Mutating a nanobody against a DinB family protein from Actinomycetes

Target sequence: MLARDDVAVRPAPAVWSPLEYACHVRDVFVVFADRATLMLTEDGPRFADWDQDAAAIAGRYWEQDPHRVAEELAEQGSHLSAVFAAVPPQSWARTGLRSNGSSFTVDSLGRYLLHDVVHHVADVSG

Starting nanobody (residues numbered sequentially, not by an antibody scheme): DVQLQESGGGLVQAGGSLRLSCAASGSISSLYPVGWWRQAPGKEREFVARILLSGEISLADSVKGRFTISIDSAENTLALQMNRLKPEDTAVYYCFAWRSGPYWGQGTQVTVSS

In silico complex, binder last:
């Protein structure tokens, strides 16, 4: 995906380029790694909404170096996977709260994200 | 195995300032969250401030506007700048870091006299 000459070119004004999408996925991995580790270190932490469009603008995703982004994406995906792989058996039930007050557990977050993280790392690293 | 070493504690008058520092034996950039907790005599250890992998900072309500937490990557240290100190801030301050489990420093005493 990031080896193409047109990686910074948007296919449409409202559709992220491959480069912007890769930056987004890298930063999703960071956000969820933080959420998982916070649930392991604090009791019932509350998480603010993450504004992905604001993050893309603030991070100037369209200007980032595709080779560096590919490396960071792989590193952050592997780190997120390692966080879940290291969760002690008794800690899977630990909870966190979304900004709207709904709750999730390390287990429910891990079931969703471990599967998707592995697929995302494989898709964008190649 | 990570070792954490606090410094910068001491005796200070109310309204004064102190800067705590925590040196890590390994790369601090691999330890998240990192932060500060404190324990006053006869009380349980309480959260003061932390930094996440994303760089997101959180402080306890009781110290917001007075304390600042930061990382110096070049020095491999975690810092806590404490301004407008109050007697209620008197405690042993502990550096905290996480990597597959908790790591705690030995603590540094901060005493704020009225």
């Amino acid at each position: 995906m990031l080896a193409r000459d047109d990686v910074a070119v948007r296919p449409a004004p409202a559709v992220w380029s491959p480069l912007e999408y890769a930056c987004h996925v890298r930063d999703v991995f960071v956000v969820f790694a933080d959420r998982a580790t916070l649930m392991l270190t604090e009791d019932g932490p509350r998480f603010a909404d993450w504004d992905q469009d604001a993050a893309a603008i603030a991070g100037r995703y369209w200007e980032q170096d595709p080779h560096r982004v590919a490396e960071e994406l792989a590193e952050q995906g592997s780190h997120l996977s390692a966080v879940f792989a290291a969760v002690p058996p008794q800690s899977w039930a630990r909870t966190g709260l979304r900004s709207n007050g709904s709750s999730f557990t390390v287990d429910s977050l891990g079931r969703y994200l471990l599967h998707d993280v592995v697929h995302h790392v494989a898709d964008v690293s190649g | 195995d990570v070792q954490l070493q606090e410094s910068g504690g001491g005796l200070v008058q109310a309204g004064g300032s102190l800067r705590l520092s925590c040196a890590a034996s390994g790369s601090i950039s691999s330890l998240y969250p990192v932060g500060w907790w404190r324990q006053a005599p006869g009380k349980e250890r309480e959260f003061v401030a932390r930094i996440l992998l994303s760089g997101e900072i959180s402080l306890a309500d009781s110290v917001k506007g007075r304390f600042t937490i930061s990382i110096d990557s070049a020095e491999n240290t975690l810092a806590l700048q404490m301004n407008r100190l109050k007697p209620e801030d008197t405690a042993v301050y502990y550096c905290f870091a996480w990597r597959s489990g908790p790591y705690w420093g030995q603590g540094t005493q901060v005493t704020v006299s009225s």

All structures and binding outcomes described here were predicted by computation, and none was measured.

Trial 1. The starting design received P33->S in CDR1 and R50->K in CDR2. P33 had grazed the target's T37 and T41, while R50 had lain against L38 and E42 and formed a salt bridge with E42. Predicted affinity decreased sharply, and no reliable complex emerged. Lysine keeps the charge but has less reach than arginine, and serine relaxes a backbone that proline restrains, so either mutation could have been responsible.

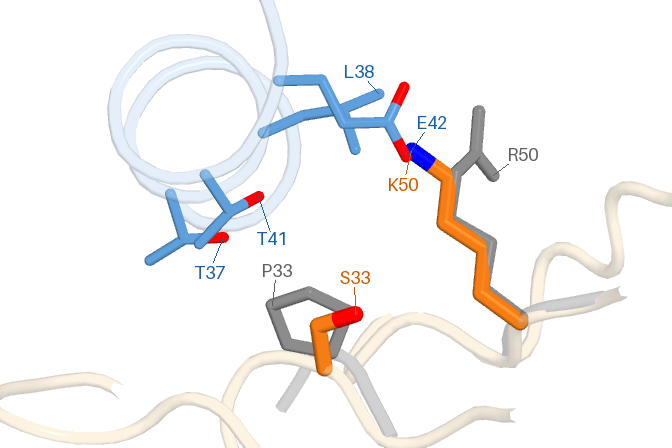
R50->K and P33->S laid onto the earlier pose near target T37, L38, T41 and E42, with old side chains gray, new ones orange and target residues blue. In every panel, a dashed line is a polar contact in that particular model; the text follows the consensus of the predictions, so the two can differ.

Trial 2. L53->Y and S54->Q were made together in CDR2. L53 had rested on the target's V30, and both residues had hydrogen-bonded to its D34 through their backbones, S54 also through its hydroxyl. A large decrease in predicted affinity followed, and the binding mode became uncertain. Glutamine may have been too long to replace serine beside D34, although this trial alone could not separate the mutations.

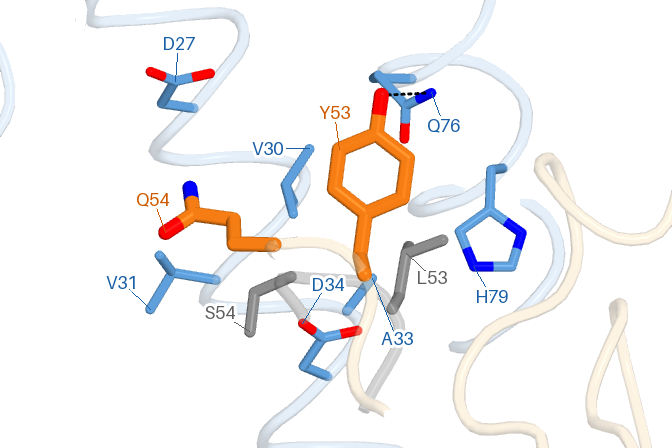
L53->Y and S54->Q near target V30, D34, Q76 and H79.

Trial 3. Y32->F in CDR1 was paired with L52->Q in CDR2. Y32 had only brushed the target's T37, whereas L52 had packed against D34 and L38. Predicted affinity fell steeply, with no dependable placement of the nanobody. Putting a polar amide at a packing position seemed a likelier cause than removing a peripheral hydroxyl. The starting design remained the running best.

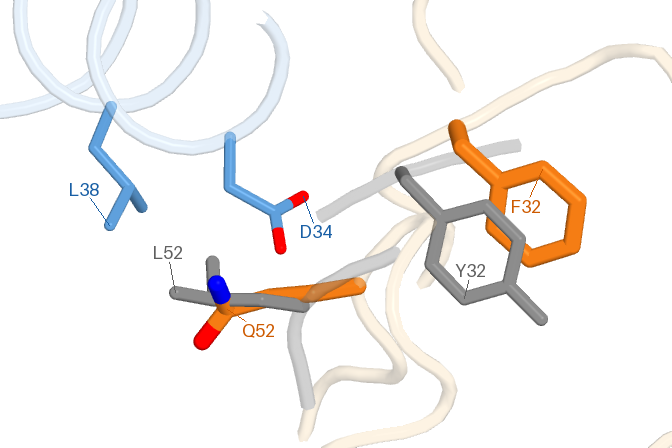
L52->Q and Y32->F with target D34 and L38.

Trial 4. CDR3 received S100->R and P102->Q. S100 had made slight contact with the target's A86, and P102 had no steady partner. Predicted affinity increased, and this variant became the running best. R100 lightly touched the target's A82 and A86, Q102 skimmed L40 and T41, and the nanobody's W98 gained packing on V83 while losing it on L40. Longer side chains or a resettled loop may have helped, but the new contacts were modest and neither mutation could be credited alone.

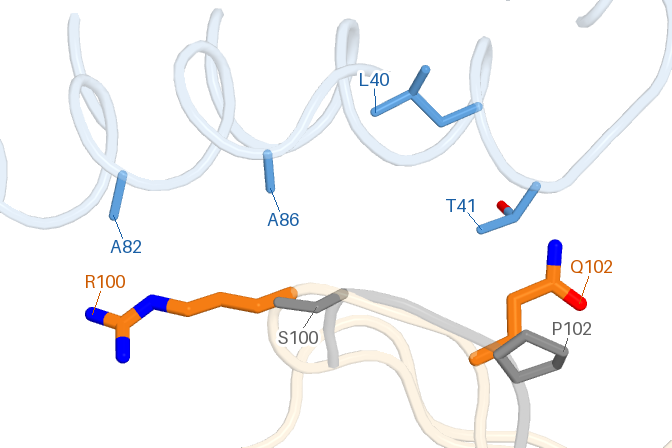
S100->R and P102->Q near target L40, T41, A82 and A86.

Trial 5. L52->G removed the CDR2 side chain that had lain against the target's D34 and L38. The model no longer found a convincing complex, and predicted affinity dropped heavily. Glycine offers no side chain for packing and may also have loosened the loop that bound D34. The result strengthened the suspicion that losing leucine had mattered in trial 3.

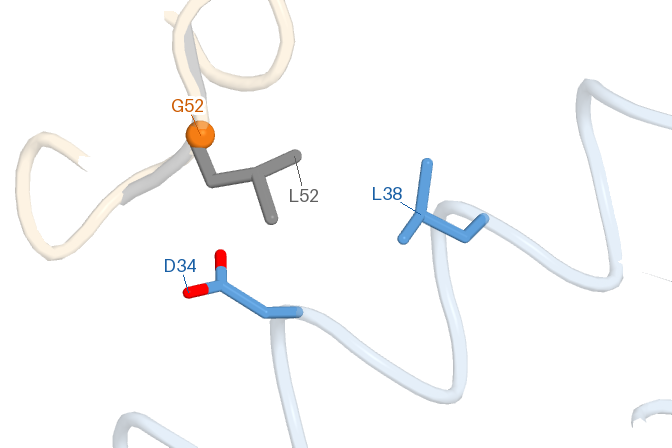
L52->G laid onto the earlier pose beside target D34 and L38.

Trial 6. L53->Y was made by itself, replacing the leucine that had touched the target's V30 and bonded through its backbone to D34. The result was an increase in predicted affinity, and the mutation was carried forward. Y53 kept those interactions, extended its packing to the target's Q76 and H79, and hydrogen-bonded to Q76. Elsewhere, the nanobody's R100 settled against A86, and its E56 came close to the like-charged D34. A long aromatic side chain with a polar tip apparently bridged two target helices. This also pointed to S54->Q as the liability in trial 2, although the CDR3 sequence had since changed.

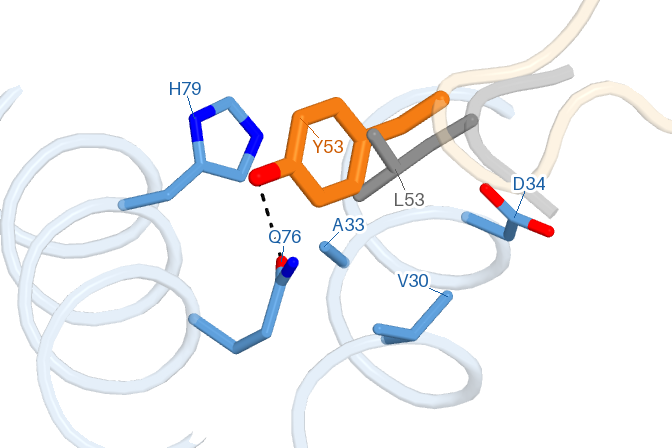
L53->Y with target V30, A33, D34, Q76 and H79.

Trial 7. L52->R and Y53->Q altered adjacent CDR2 residues. L52 had packed on the target's D34, and Y53 had spanned V30, Q76 and H79, with hydrogen bonds to D34 and Q76. Predicted affinity decreased greatly, leaving no trustworthy pose. Arginine might have been expected to suit the nearby aspartate, but any such attraction did not rescue a variant lacking both the compact leucine and the aromatic ring.

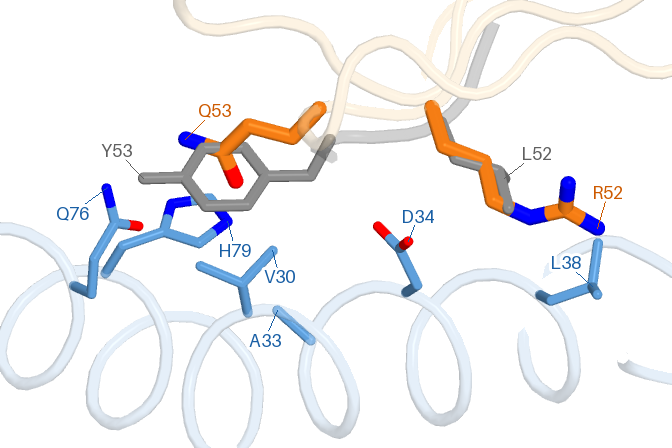
Y53->Q and L52->R laid onto the earlier pose near target V30, D34, L38, Q76 and H79.

Trial 8. W98->Y replaced a CDR3 tryptophan that, in the running best, had covered the target's T37, L40, T41, V83 and A86. Predicted affinity rose, and the variant became the new running best. Y98 retained the packing on T37, L40 and T41 but gave up V83 and A86. The smaller ring may have fitted more comfortably against this helix, though the contacts alone did not explain the gain.

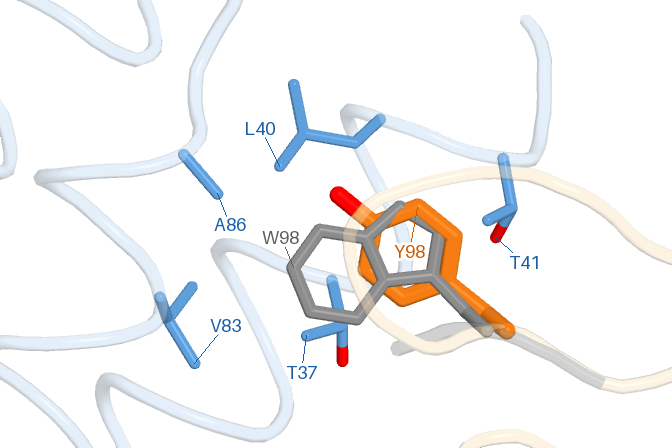
W98->Y with target T37, L40, T41, V83 and A86.

Trial 9. S54->K in CDR2 accompanied Y98->F in CDR3. S54 had hydrogen-bonded to the target's D34 through backbone and side chain, and Y98 had rested on T37, L40 and T41. The pair caused a large decrease in predicted affinity, and no credible complex was obtained. As in trial 2, a long side chain had replaced serine, suggesting that close hydrogen bonding mattered more there than complementary charge. A cost from losing the tyrosine hydroxyl could not be excluded.

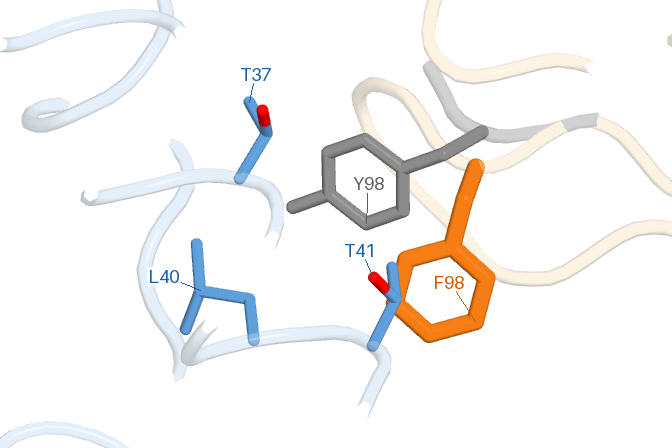
Y98->F laid onto the earlier pose beside target T37, L40 and T41.

Trial 10. Y53->I exchanged the CDR2 tyrosine, which had packed on the target's V30, A33, Q76 and H79 and hydrogen-bonded to Q76 and D34. Predicted affinity was much lower. I53 still touched V30 and H79 and kept the backbone bond to D34, but lost A33 and Q76. Even the easing of the like-charge approach between the nanobody's E56 and D34 did not compensate. A short, branched hydrocarbon probably lacked the reach and polar tip that this site favored.

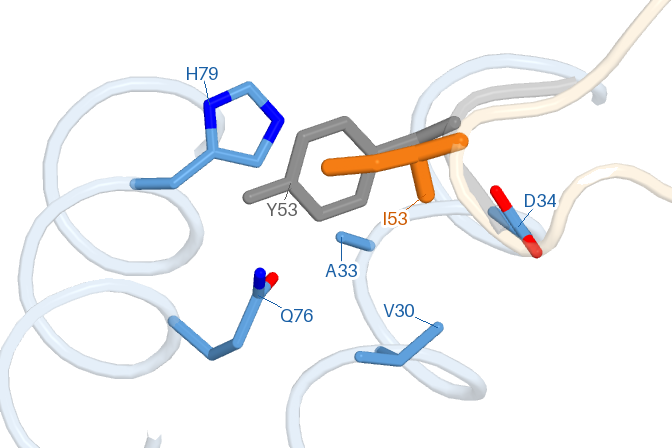
Y53->I with target V30, A33, D34, Q76 and H79.

Trial 11. Y32->F, now alone, removed the hydroxyl from a CDR1 residue in marginal contact with the target's T37. Predicted affinity was essentially unchanged, and the running best kept its tyrosine. F32 brushed T37 in much the same way, so the hydroxyl appeared dispensable. This further implicated L52->Q in trial 3.

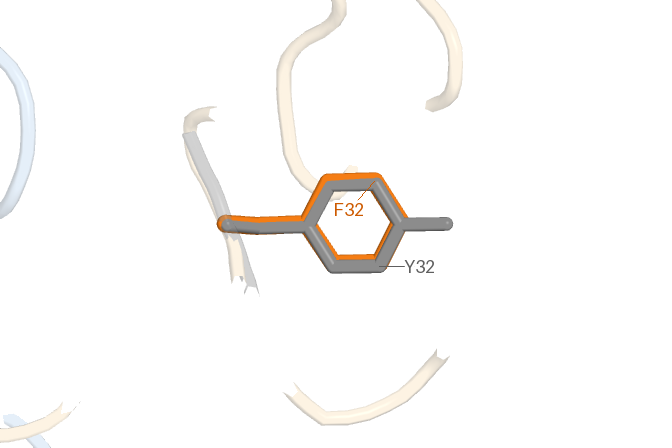
Y32->F, with no target residue close enough to be drawn.

Trial 12. Y53->H put a smaller, more polar ring in place of the tyrosine that had lain across the target's V30, A33, Q76 and H79. Predicted affinity decreased, though less severely than with isoleucine. H53 preserved the hydrogen bonds to D34 and Q76 and the packing on H79, but no longer packed on V30, A33 or Q76. The comparison suggested that a ring able to bond with Q76 supplied part of tyrosine's benefit, and broader packing the rest.

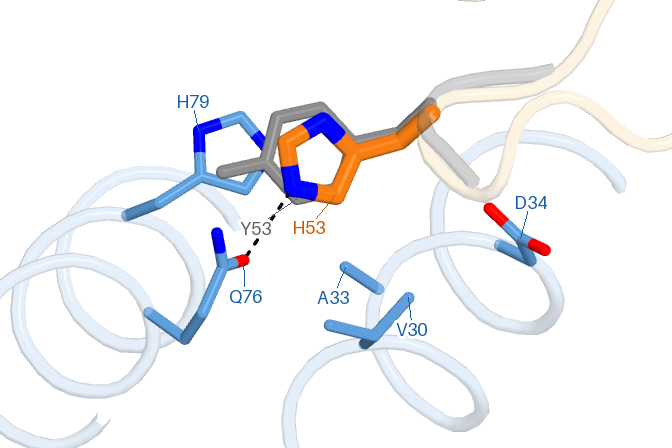
Y53->H with target V30, A33, D34, Q76 and H79.

Trial 13. Y98->M substituted a flexible chain for the CDR3 ring that had sat on the target's T37, L40 and T41. There was a steep decrease in predicted affinity. M98 kept T37 and L40 but lost T41, while the nanobody's Q102 packed on T41 and hydrogen-bonded to the backbone of L40. These additions did not make up the loss. Since both tryptophan and tyrosine had been accommodated, a flat, rigid ring seemed to matter at position 98.

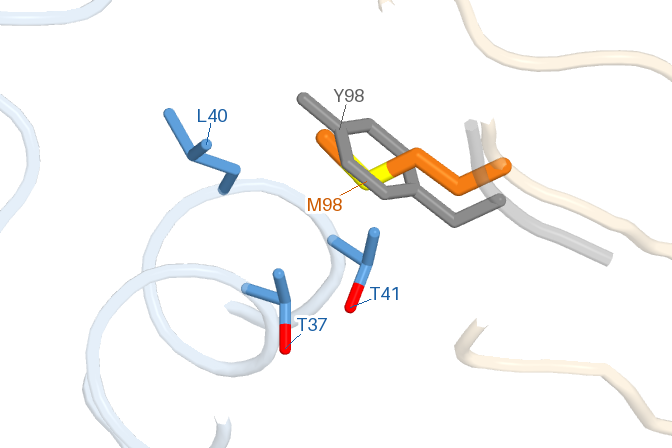
Y98->M with target T37, L40 and T41.

Trial 14. P33->G in CDR1 was combined with Y53->N in CDR2. P33 had packed on the target's T37, and Y53 had reached from V30 and A33 to Q76 and H79. Predicted affinity declined markedly, and the nanobody could not be placed with confidence. Asparagine was probably too short to span the tyrosine site, and glycine removed proline's ring, so both mutations were plausible causes.

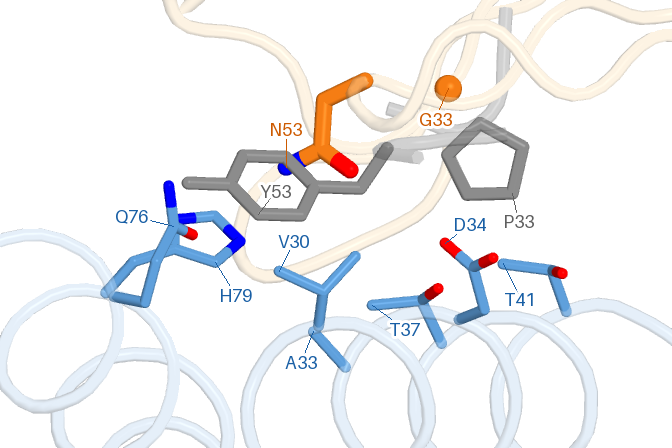
Y53->N and P33->G laid onto the earlier pose near target V30, A33, T37, Q76 and H79.

Trial 15. R50->L replaced the CDR2 arginine that had lain against the target's L38 and formed a salt bridge with E42. The decrease in predicted affinity was large, and the pose became unreliable. Leucine could in principle pack on L38 but could not pair with E42. Together with the lysine variant of trial 1, where a second mutation clouded the reading, this was consistent with a need for both arginine's charge and its reach.

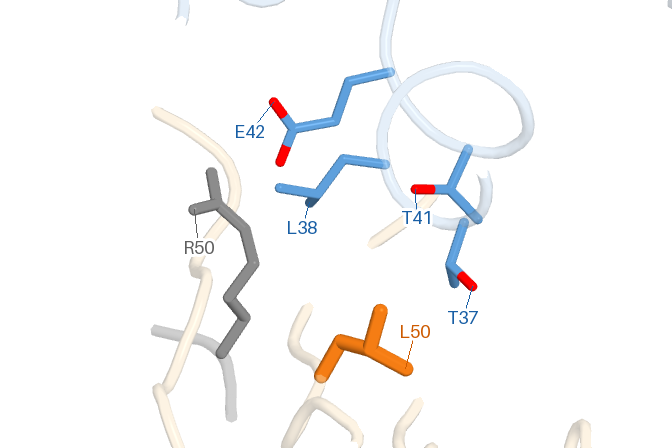
R50->L near target T37, L38, T41 and E42.

Trial 16. P33->G was made singly, at the CDR1 position that had packed on the target's T37. Predicted affinity decreased sharply, with no well-defined complex. This mutation could therefore have accounted for trial 14 by itself. Proline's contact was small, so its restraint of the backbone may have mattered as much as its packing.

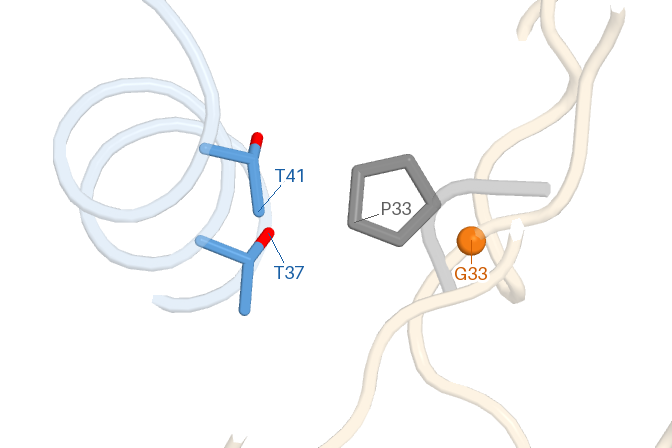
P33->G laid onto the earlier pose beside target T37 and T41.

Trial 17. P33->S was paired with Y53->L, restoring the original CDR2 leucine. P33 had rested on the target's T37, and Y53 on V30, A33, Q76 and H79. Predicted affinity fell far below that of the running best, and no secure pose was found. Leucine presumably forfeited the Q76 hydrogen bond, but it had supported a complex in earlier designs. The loss of the pose thus pointed more toward serine, in keeping with every other variant that lacked P33.

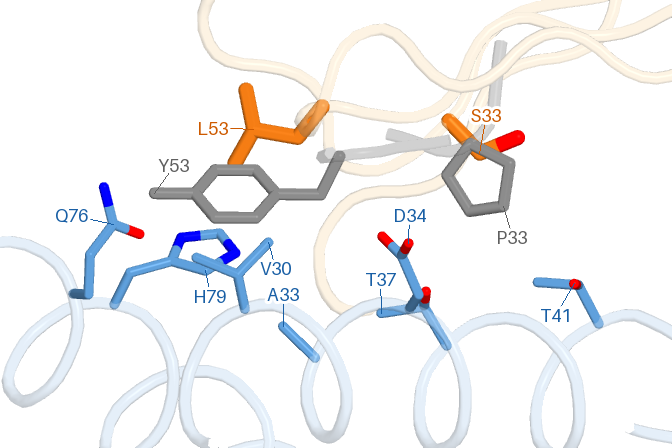
Y53->L and P33->S laid onto the earlier pose near target V30, T37, T41, Q76 and H79.

The best design overall was that of trial 8, carrying L53->Y, W98->Y, S100->R and P102->Q. Its interface was confidently modelled, and its predicted affinity was far higher than that of the starting design.

Final sequence: DVQLQESGGGLVQAGGSLRLSCAASGSISSLYPVGWWRQAPGKEREFVARILYSGEISLADSVKGRFTISIDSAENTLALQMNRLKPEDTAVYYCFAYRRGQYWGQGTQVTVSS

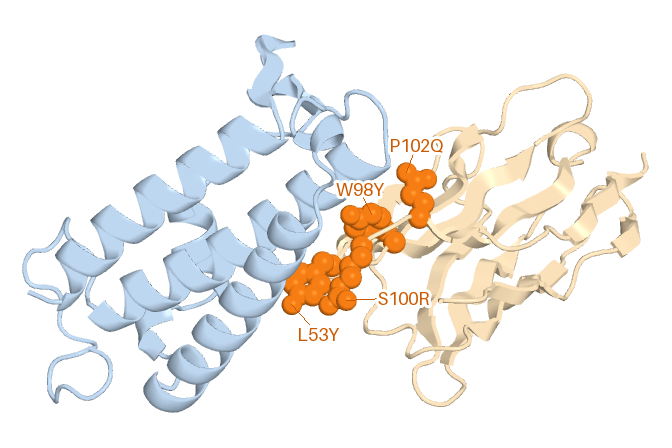
The final complex, with the target pale blue, the nanobody pale orange and side chains that differ from the start as orange spheres.

The predictions favored a binder that followed the target helix from V30 to T41 and held the acidic D34 and E42. In CDR2, this meant arginine at 50 to pair with E42, leucine at 52 to pack on D34, and tyrosine at 53 to cover V30, A33 and H79 while bonding to Q76. A small hydrogen-bonding serine at 54 appeared to suit D34, although it was never mutated alone. CDR1 needed its proline at 33 against T37, whereas position 32 accepted tyrosine or phenylalanine.

In CDR3, the predictions preferred an aromatic ring at 98 over T37, L40 and T41, with tyrosine ahead of tryptophan, and supported R100 and Q102 as a pair. The nanobody's F96 on T41 and framework W37 on E42 also contributed contacts but went untested. The changes to avoid were loss of P33 or R50, glycine or polar residues at 52, smaller residues at 53, a flexible chain at 98, and probably long side chains at 54, even positively charged ones.